# Side-chain requirements of a minibinder against a DUF2383 domain-containing protein

A tyrosine stood at the centre of the site on the target, a DUF2383 domain-containing protein. Around it lay a helical surface of alanines and larger hydrophobic side chains, with a phenylalanine at either end and charged residues along the margins.

Target sequence: MNTHQSNEVNHISDIIQVMNSGIDFYEKAQQNVKDPAVAALFQRMIDARKVTVERLQPFAVNEQGEREDGSSFAVEARRAYTALITKFSSNNDDTYIKELEEVEDKTLEEIKDAMKKPQPADCEAVLAKALLTMQSCHAEMSRMKKQ

The starting design was a 94-residue minibinder that met this surface with two helices.

Starting sequence: SEEDEEEEKEDREILEIMELLIRVLRRMLRAYRVRIVERDEEGNVVRIELIPGEGADPELYDFLLDFLIDVRNLFRRIRRFLEERARERAARRR

Here is the predicted structure of the unmutated complex.
């Protein structure tokens, strides 16, 4: 139930930063995994994030006056950490799946945080759709992680 | 040798990624001071303290608290590995 209505857009650029960094991370990981099913999974995650980011960008323009093309330092740090541990890992596919599932958790957290804040009605509708899309992405990653 | 050159290239790549991670962490930690509070018997960091300064982002606090322990301990293991590999490479050249 959404009881928060506002003309001001809040927290949208933060979501986009996490999503942009996630796209970069998935693209790098996709190049380094061995299982074609994992690579295809990562492509679906990339595609879903790109679509969602484009739907959110008009609200980032409302929020800050321009599109959000920046990155999340937390996700970038995790990407660099993952690159290090894969140099020493016997199963890089599992390592990437595990670390990217954490990025999916962060993405959901940011969307949920934004939905708790006052937002314009059209922004709330896009956030609700983004939440459903990213929940589906998270469920897919969680199923692959358990395999 | 070709094997030594490939090994040195891999070691440089590892160091470059470590430097990248340090740069990102330095930016996130600009408003914090880090103190190691506890180590285990093997010397691994198990607990740290983050002391926030002016402008510290409280949402970064929880992320940093756990992540820095992992990074510090990983860096320690990688440093030992690289030093040993460099010694072995030097011994092979003699």
């Amino acid at each position: 139930m959404n009881t928060h209505q506002s003309n001001e857009v809040n927290h949208i650029s933060d979501i986009i930063q996490v999503m942009n960094s996630g796209i970069d991370f998935y693209e790098k990981a996709q190049q380094n995994v061995k299982d074609p099913a994992v690579a295809a999974l990562f492509q679906r995650m990339i595609d879903a994030r790109k679509v969602t980011v484009e739907r959110l960008q008009p609200f980032a323009v409302n929020e800050q006056g321009e599109r959000e093309d920046g990155s999340s330092f937390a996700v970038e740090a995790r990407r660099a950490y993952t690159a290090l541990i894969t140099k020493f890992s016997s199963n890089n596919d599992d390592t990437y799946i595990k670390e990217l599932e954490e990025v999916e958790d962060k993405t959901l957290e940011e969307i949920k945080d934004a939905m708790k804040k006052p937002q314009p009605a059209d922004c709330e509708a896009v956030l609700a759709k983004a939440l459903l899309t990213m929940q589906s992405c998270h469920a897919e990653m969680s199923r692959m992680k358990k395999q | 040798s070709e094997e030594d050159e490939e090994e040195e290239k891999e070691d440089r790549e590892i160091l470059e990624i470590m430097e990248l991670l340090i740069r990102v962490l330095r930016r996130m930690l600009r408003a914090y001071r880090v103190r190691i509070v506890e180590r285990d018997e093997e010397g691994n960091v198990v607990r740290i303290e983050l002391i926030p300064g002016e402008g510290a982002d409280p949402e970064l606090y929880d992320f940093l608290l756990d992540f820095l322990i992992d990074v510090r301990n990983l860096f320690r293991r990688i440093r030992r590995f690289l030093e040993e590999r460099a010694r072995e490479r030097a011994a092979r050249r003699r």

All structures and binding outcomes were computed, and none was tested by experiment. Each variant carried mutations in the binder and was compared with the baseline, the best design up to that point. Mutations were carried forward only where stated.

## The central hydrophobic surface and its surroundings

The first variant combined p.Ile17Glu, p.Arg26Leu and p.Glu42Asp. Ile17, in the binder's first helix, had rested on target Ala80, Ala83 and Leu84, whereas Arg26 in that helix and Glu42 in a loop had no lasting target contact. As far as predicted binding went, the set was detrimental. No reliable binding geometry emerged, plausibly because a carboxylate is costly to bury against nonpolar residues, although the mutations were not separated.

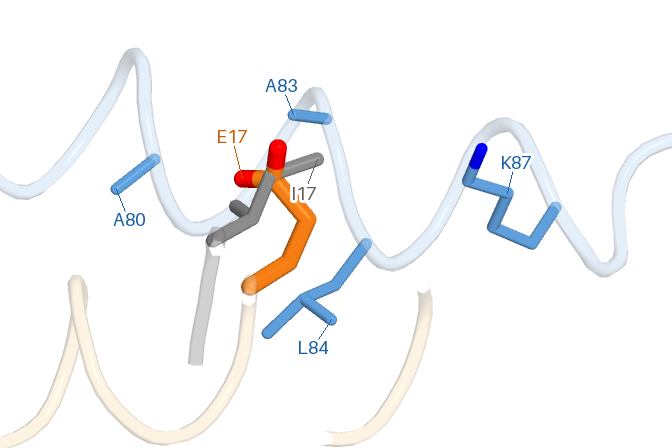
The p.Ile17Glu mutation beside target Ala80, Ala83, Leu84 and Lys87, with the old side chain gray, the new one orange and target residues blue. Only one of the repeated predictions is pictured each time, with dashes for its possible hydrogen bonds; a bond that most other predictions lack is treated as absent in the text.

In p.Leu25Ile with p.Val71Trp, the original first-helix leucine had grazed target Ala77, and the second-helix valine had lain against target Tyr81. This pair stood far below the baseline in predicted binding. The binder could not be placed with confidence. An indole may have been too large for the space beside the tyrosine, though altered branching at binder position 25 could also have contributed.

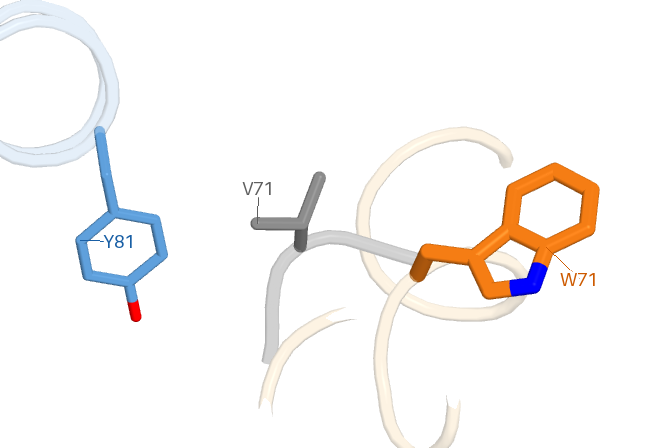
The p.Val71Trp mutation beside target Tyr81, with the variant superimposed on the earlier pose.

The mutations p.Ile48Val, p.Leu60Asn and p.Asp66Phe altered one residue in the second strand and two in the second helix, none in steady contact with the target. The computed verdict was that binding worsened greatly. The complex became uncertain, a result the original contacts did not explain.

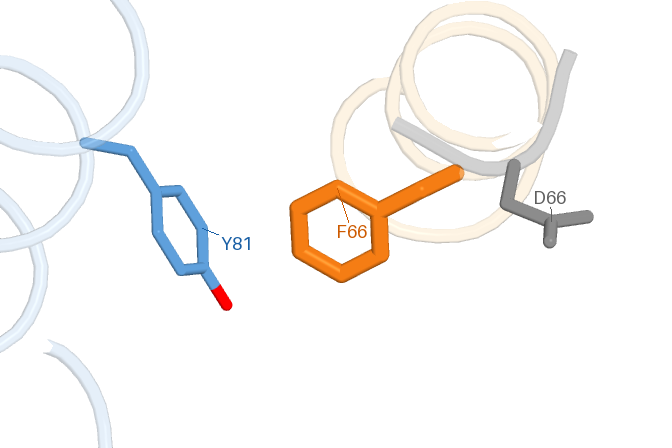
The p.Asp66Phe mutation with target Tyr81.

## Around target Leu84 and Phe88

The single mutation p.Met18Ser shortened a first-helix residue that had pressed against target Leu84. With it, the binder was expected to bind more tightly, and the variant became the baseline. Ser18 only brushed that leucine, while binder Arg77 gained contact with target Phe88. Removing the long methionine may have let the helices settle more favorably against this end of the site.

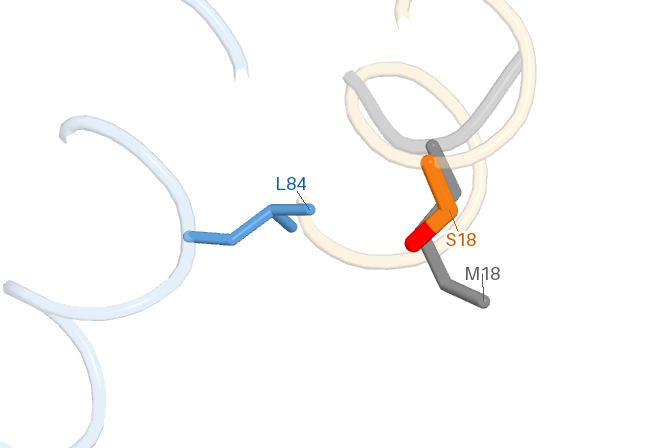
The p.Met18Ser mutation beside target Leu84.

Next, p.Phe81Trp enlarged a second-helix ring that had met target Phe88. The binder bearing it was predicted to underperform the baseline by a wide margin. Tryptophan still reached the same phenylalanine, so the contacts gave no clear explanation, though the larger ring may have fitted less well.

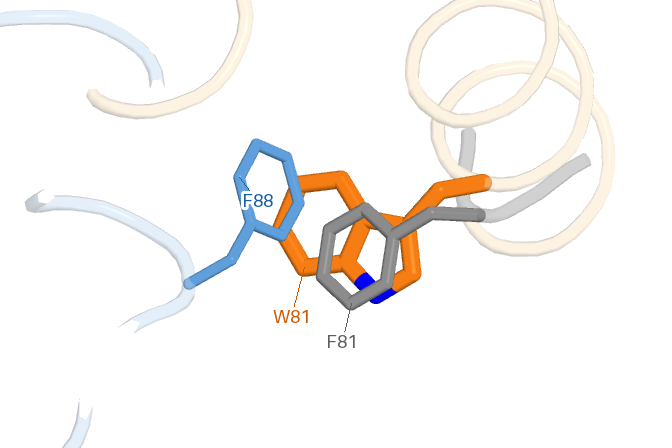
The p.Phe81Trp mutation beside target Phe88.

## The acidic margin

The second-helix mutations p.Glu59Arg and p.Arg72Ile came together. Binder Glu59 had sat near the like charges of target Glu110 and Asp113, while binder Arg72 had no stable partner on the target. The modelled effect was favorable for binding, and both entered the baseline. Arg59 formed a salt bridge with target Asp14, and Ile72 remained out of contact. Although the new pairing looked chemically sensible, this variant could not establish that it caused the gain.

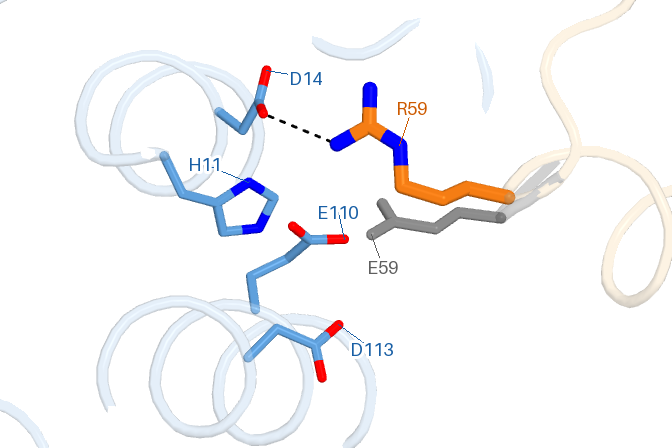
The p.Glu59Arg mutation with target His11, Asp14, Glu110 and Asp113.

## The first helix over the target's alanines

Another variant joined p.Ile17Gly to p.Val24Trp. The isoleucine had covered target Ala80, Ala83 and Leu84, and the valine target Phe73 and Ala77. For predicted binding, the combination was severely detrimental. No dependable arrangement was found. Glycine removes packing and destabilizes helices, while tryptophan can crowd a space suited to valine, so either could have been responsible.

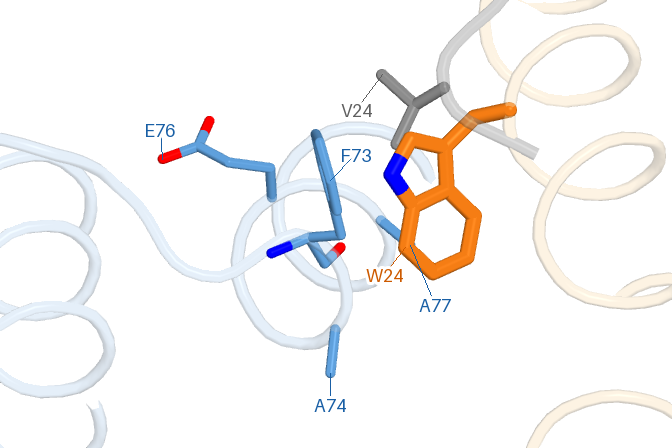
The p.Val24Trp mutation with target Phe73, Ala74, Glu76 and Ala77.

The mutation p.Leu20Val trimmed a residue that had only skimmed target Ala80. In computed standing, it roughly matched the baseline. Valine kept the same marginal contact, suggesting that the extra length of leucine contributed little.

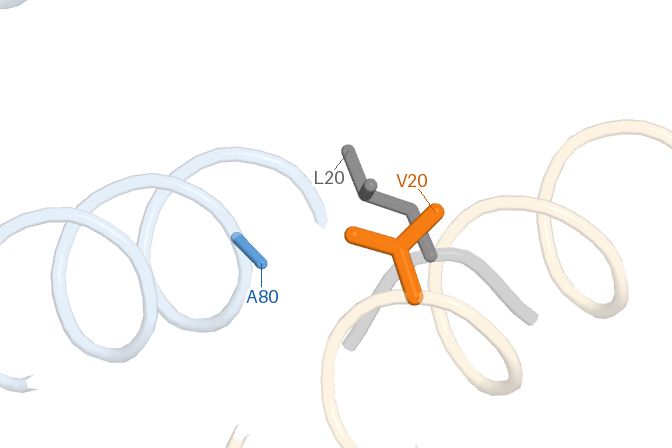
The p.Leu20Val mutation beside target Ala80.

On its own, p.Ile17Ala reduced the side chain spanning target Ala80, Ala83 and Leu84 to a methyl group. The predicted verdict was much worse binding. Ala17 reached only the leucine, and binder Glu13 lost its salt bridge to target Lys87. Because the target's alanines project so little, the binder probably had to supply the hydrophobic bulk here.

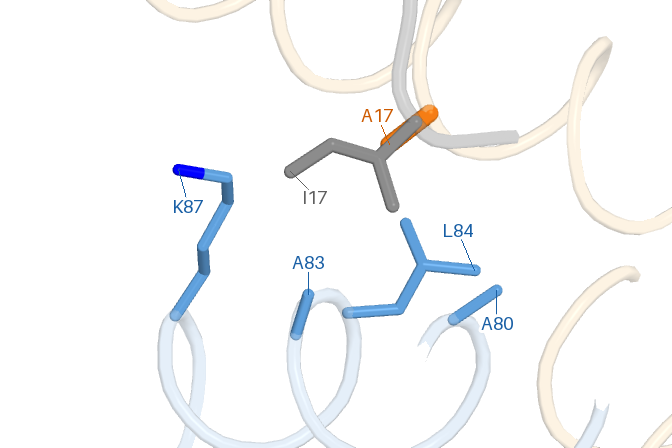
The p.Ile17Ala mutation with target Ala80, Ala83, Leu84 and Lys87.

One helical turn along, p.Leu21Phe replaced a leucine nestled among target Ala77, Ala80 and Tyr81. With this mutation, the binder was expected to bind far less tightly. It had no well-defined position on the target, perhaps because the rigid ring could not fit where leucine had.

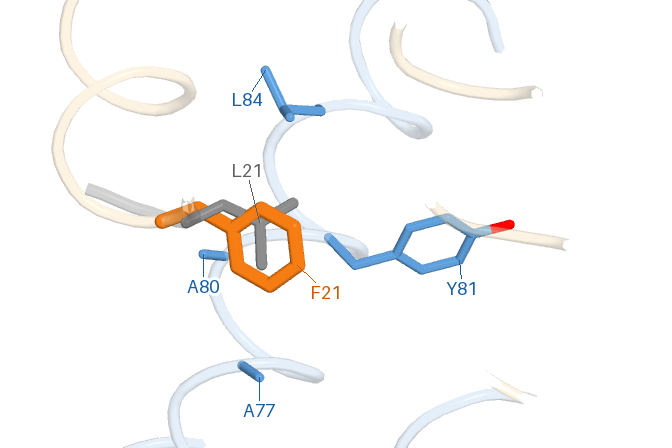
The p.Leu21Phe variant overlaid on the earlier pose, with target Ala77, Ala80, Tyr81 and Leu84.

## The two ends of the interface and the adjoining core

The mutation p.Arg59Asp reversed the charge of the residue that had paired with target Asp14. The binder bearing it performed much like the baseline in the predictions. Asp59 made no persistent target contact, which implied that the salt bridge was dispensable and that positive charge here did not account for the earlier gain.

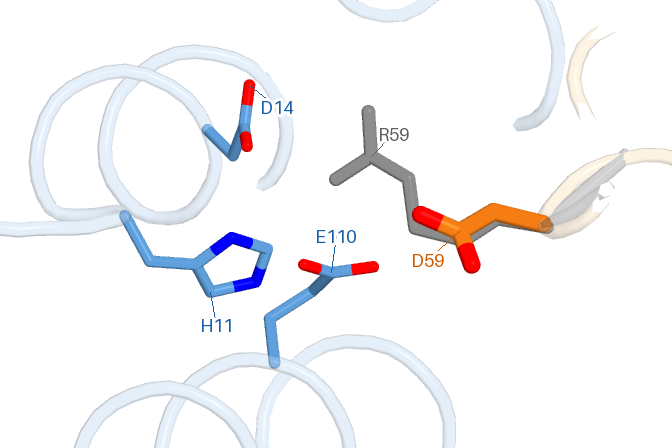
The p.Arg59Asp mutation with target His11, Asp14 and Glu110.

At the opposite end, p.Ile14Val and p.Ile78Met changed a first-helix residue touching target Lys87 and a second-helix residue touching target Leu84 and Phe88. Their computed effect was unfavorable for binding. Val14 kept the lysine contact and also reached the phenylalanine, whereas Met78 kept the phenylalanine but lost the leucine. That lost packing was a possible cause, although neither mutation was isolated.

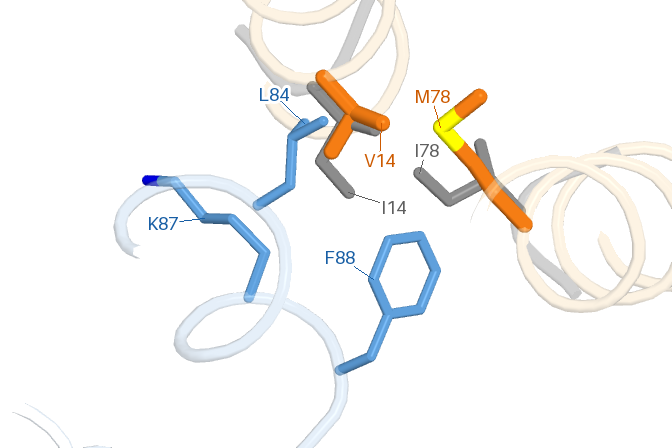
The p.Ile14Val and p.Ile78Met mutations with target Leu84, Lys87 and Phe88.

The pair p.Arg59Trp and p.Asp70Val replaced the arginine bridging to target Asp14 and a second-helix aspartate lying against target Tyr81. As far as modelled binding went, it was highly detrimental. No convincing complex was obtained. A bulky indole at the charged margin, or a β-branched valine in the helix beside the tyrosine, might have disturbed the fit.

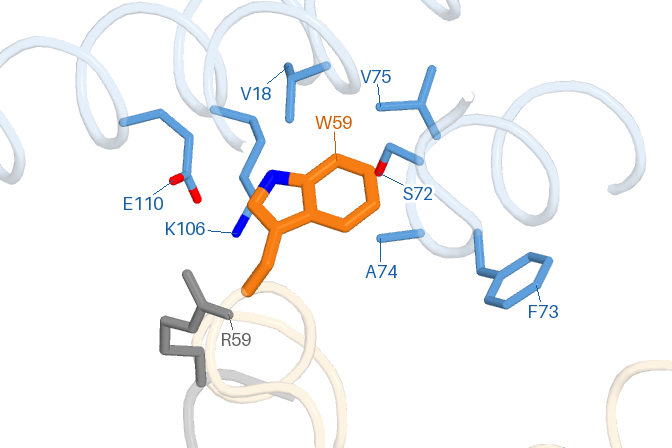
The p.Arg59Trp mutation overlaid on the earlier pose, with target residues including Val18, Phe73, Lys106 and Glu110.

The mutation p.Ile14Glu put an acid in place of the isoleucine that had leaned on target Lys87. Its predicted standing was far below the baseline. Although glutamate can pair with lysine, the binder found no reliable placement. The isoleucine had probably packed against the lysine's hydrocarbon stem, a role valine could share but a carboxylate would fill poorly.

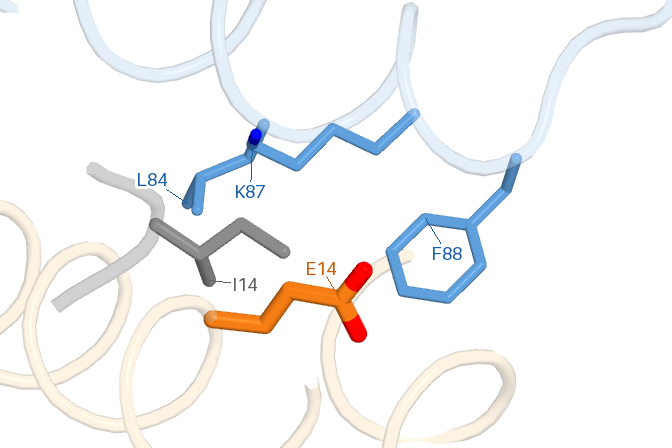
The p.Ile14Glu mutation with target Leu84, Lys87 and Phe88.

In p.Glu13Ser with p.Leu21Phe, the first-helix glutamate had both touched and formed a salt bridge with target Lys87, and the leucine had met target Ala77, Ala80 and Tyr81. By the computed verdict, binding worsened sharply. The docking was unresolved. Since p.Leu21Phe alone had behaved similarly, the cost of losing the glutamate could not be judged.

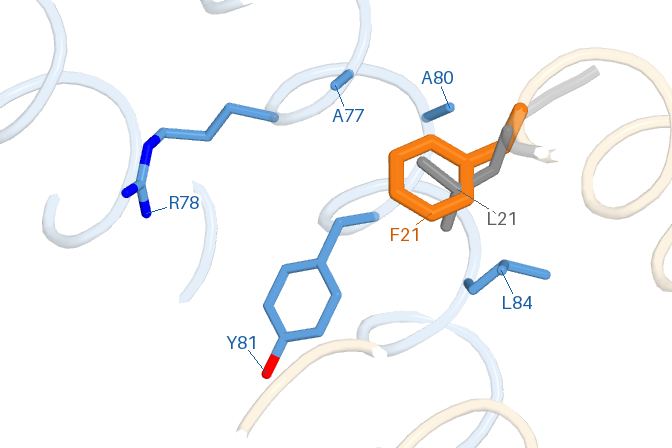
The p.Leu21Phe mutation superimposed on the earlier pose, with target Ala77, Arg78, Ala80, Tyr81 and Leu84.

## The second helix along target Arg78 and Tyr81

The mutations p.Phe63Trp, p.Asp66Asn and p.Asp70Pro were made together. Binder Phe63 had contacted target Ala74, binder Asp66 had no steady partner, and binder Asp70 had adjoined target Tyr81. With these changes, the binder was expected to bind more tightly, and all three entered the baseline. Trp63 reached target Arg78 and Lys106 as well as Ala74, Asn66 stayed out of contact, and Pro70 lay against the tyrosine. The broader ring, the removal of acidic groups or nonpolar packing by proline could each have helped, even though proline usually strains a helix.

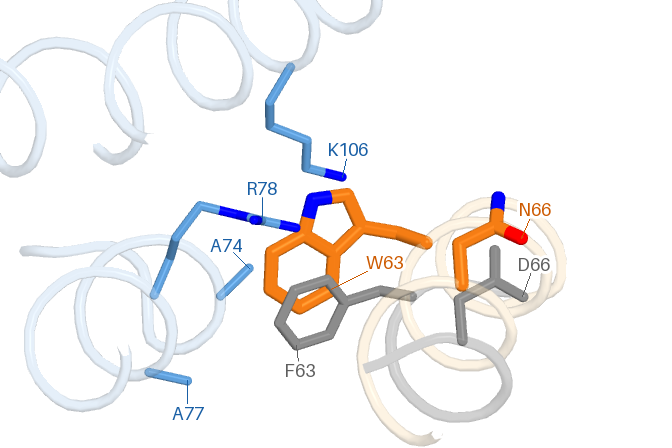
The p.Phe63Trp and p.Asp66Asn mutations with target Ala74, Ala77, Arg78 and Lys106.

The pair p.Phe67Leu and p.Ile78Val shrank two hydrophobic residues, the former set against target Ala77, Arg78 and Tyr81 and the latter against target Leu84 and Phe88. The binder bearing them was predicted to perform about as well as the baseline. Both replacements kept their partners. Binder Arg59 gained a backbone hydrogen bond to target Lys106, binder Trp63 reached target Val103, and binder Asn66 hydrogen-bonded to target Arg78, while binder Glu13 lost its packing against target Lys87. Slightly smaller nonpolar residues thus seemed tolerable, perhaps helped by these adjustments.

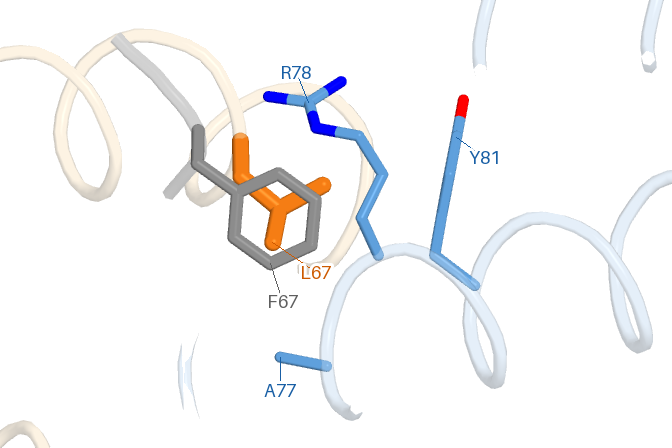
The p.Phe67Leu mutation with target Ala77, Arg78 and Tyr81.

The reversion p.Trp63Phe was accompanied by p.Arg94Gln. The tryptophan had spanned target Ala74, Arg78 and Lys106, and the arginine, in the binder's terminal loop, had no regular target contact. The modelled effect was approximately neutral for binding. Phe63 touched only the alanine, suggesting that the indole's extra reach mattered little and that the earlier gain owed more to binder position 66, position 70 or both.

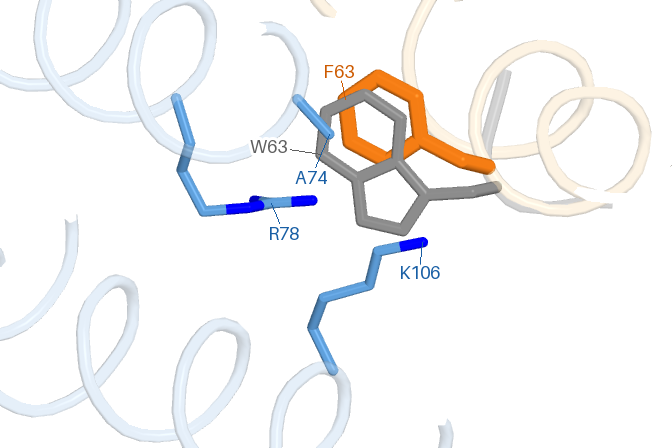
The p.Trp63Phe mutation with target Ala74, Arg78 and Lys106.

## The interface as a whole

The best design carried p.Met18Ser, p.Glu59Arg, p.Phe63Trp, p.Asp66Asn, p.Asp70Pro and p.Arg72Ile. Its predicted binding was far better than that of the starting design, and its interface was modelled with confidence. In this model, binder Arg59 formed a hydrogen bond to target His11 and a salt bridge with target Glu110 rather than Asp14, suggesting that it had no fixed partner.

Final sequence: SEEDEEEEKEDREILEISELLIRVLRRMLRAYRVRIVERDEEGNVVRIELIPGEGADPRLYDWLLNFLIPVINLFRRIRRFLEERARERAARRR

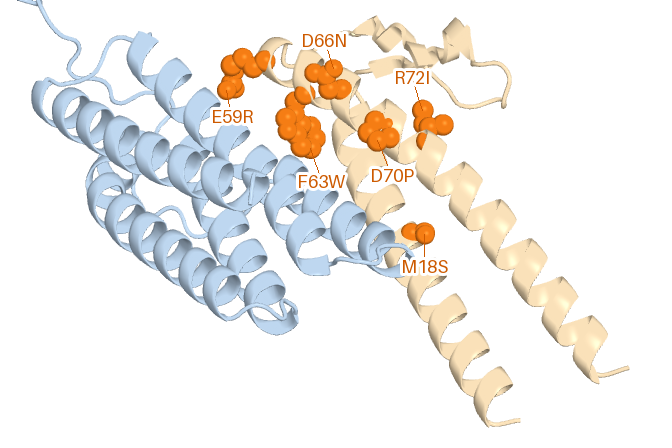
The final complex, with the target pale blue, the binder pale orange and side chains that differ from the start as orange spheres.

Overall, the predictions favored a closely fitted hydrophobic face. On the binder's first helix, this meant medium-sized aliphatic residues, especially Ile17 and Leu21 over the target's alanines, with Val24 and Met28 toward target Phe73. Near the other end of that helix, they favored a nonpolar residue at position 14 and serine over methionine at 18. On the second helix, binder Phe67, Pro70, Val71 and Leu74 surrounded target Tyr81, while binder Ile78 and Phe81 met target Phe88. Either phenylalanine or tryptophan served at binder position 63, leucine at 67 and valine at 78 were tolerated together, and either charge was accepted at 59.

The predictions argued most directly against shrinking binder Ile17, making position 14 acidic, or enlarging the side chains at 21 and 81. Tryptophan at 24, 59 or 71 was also suspect, although it appeared only alongside other mutations. Side chains of matching size over the nonpolar core seemed to matter more than an added salt bridge at the margin.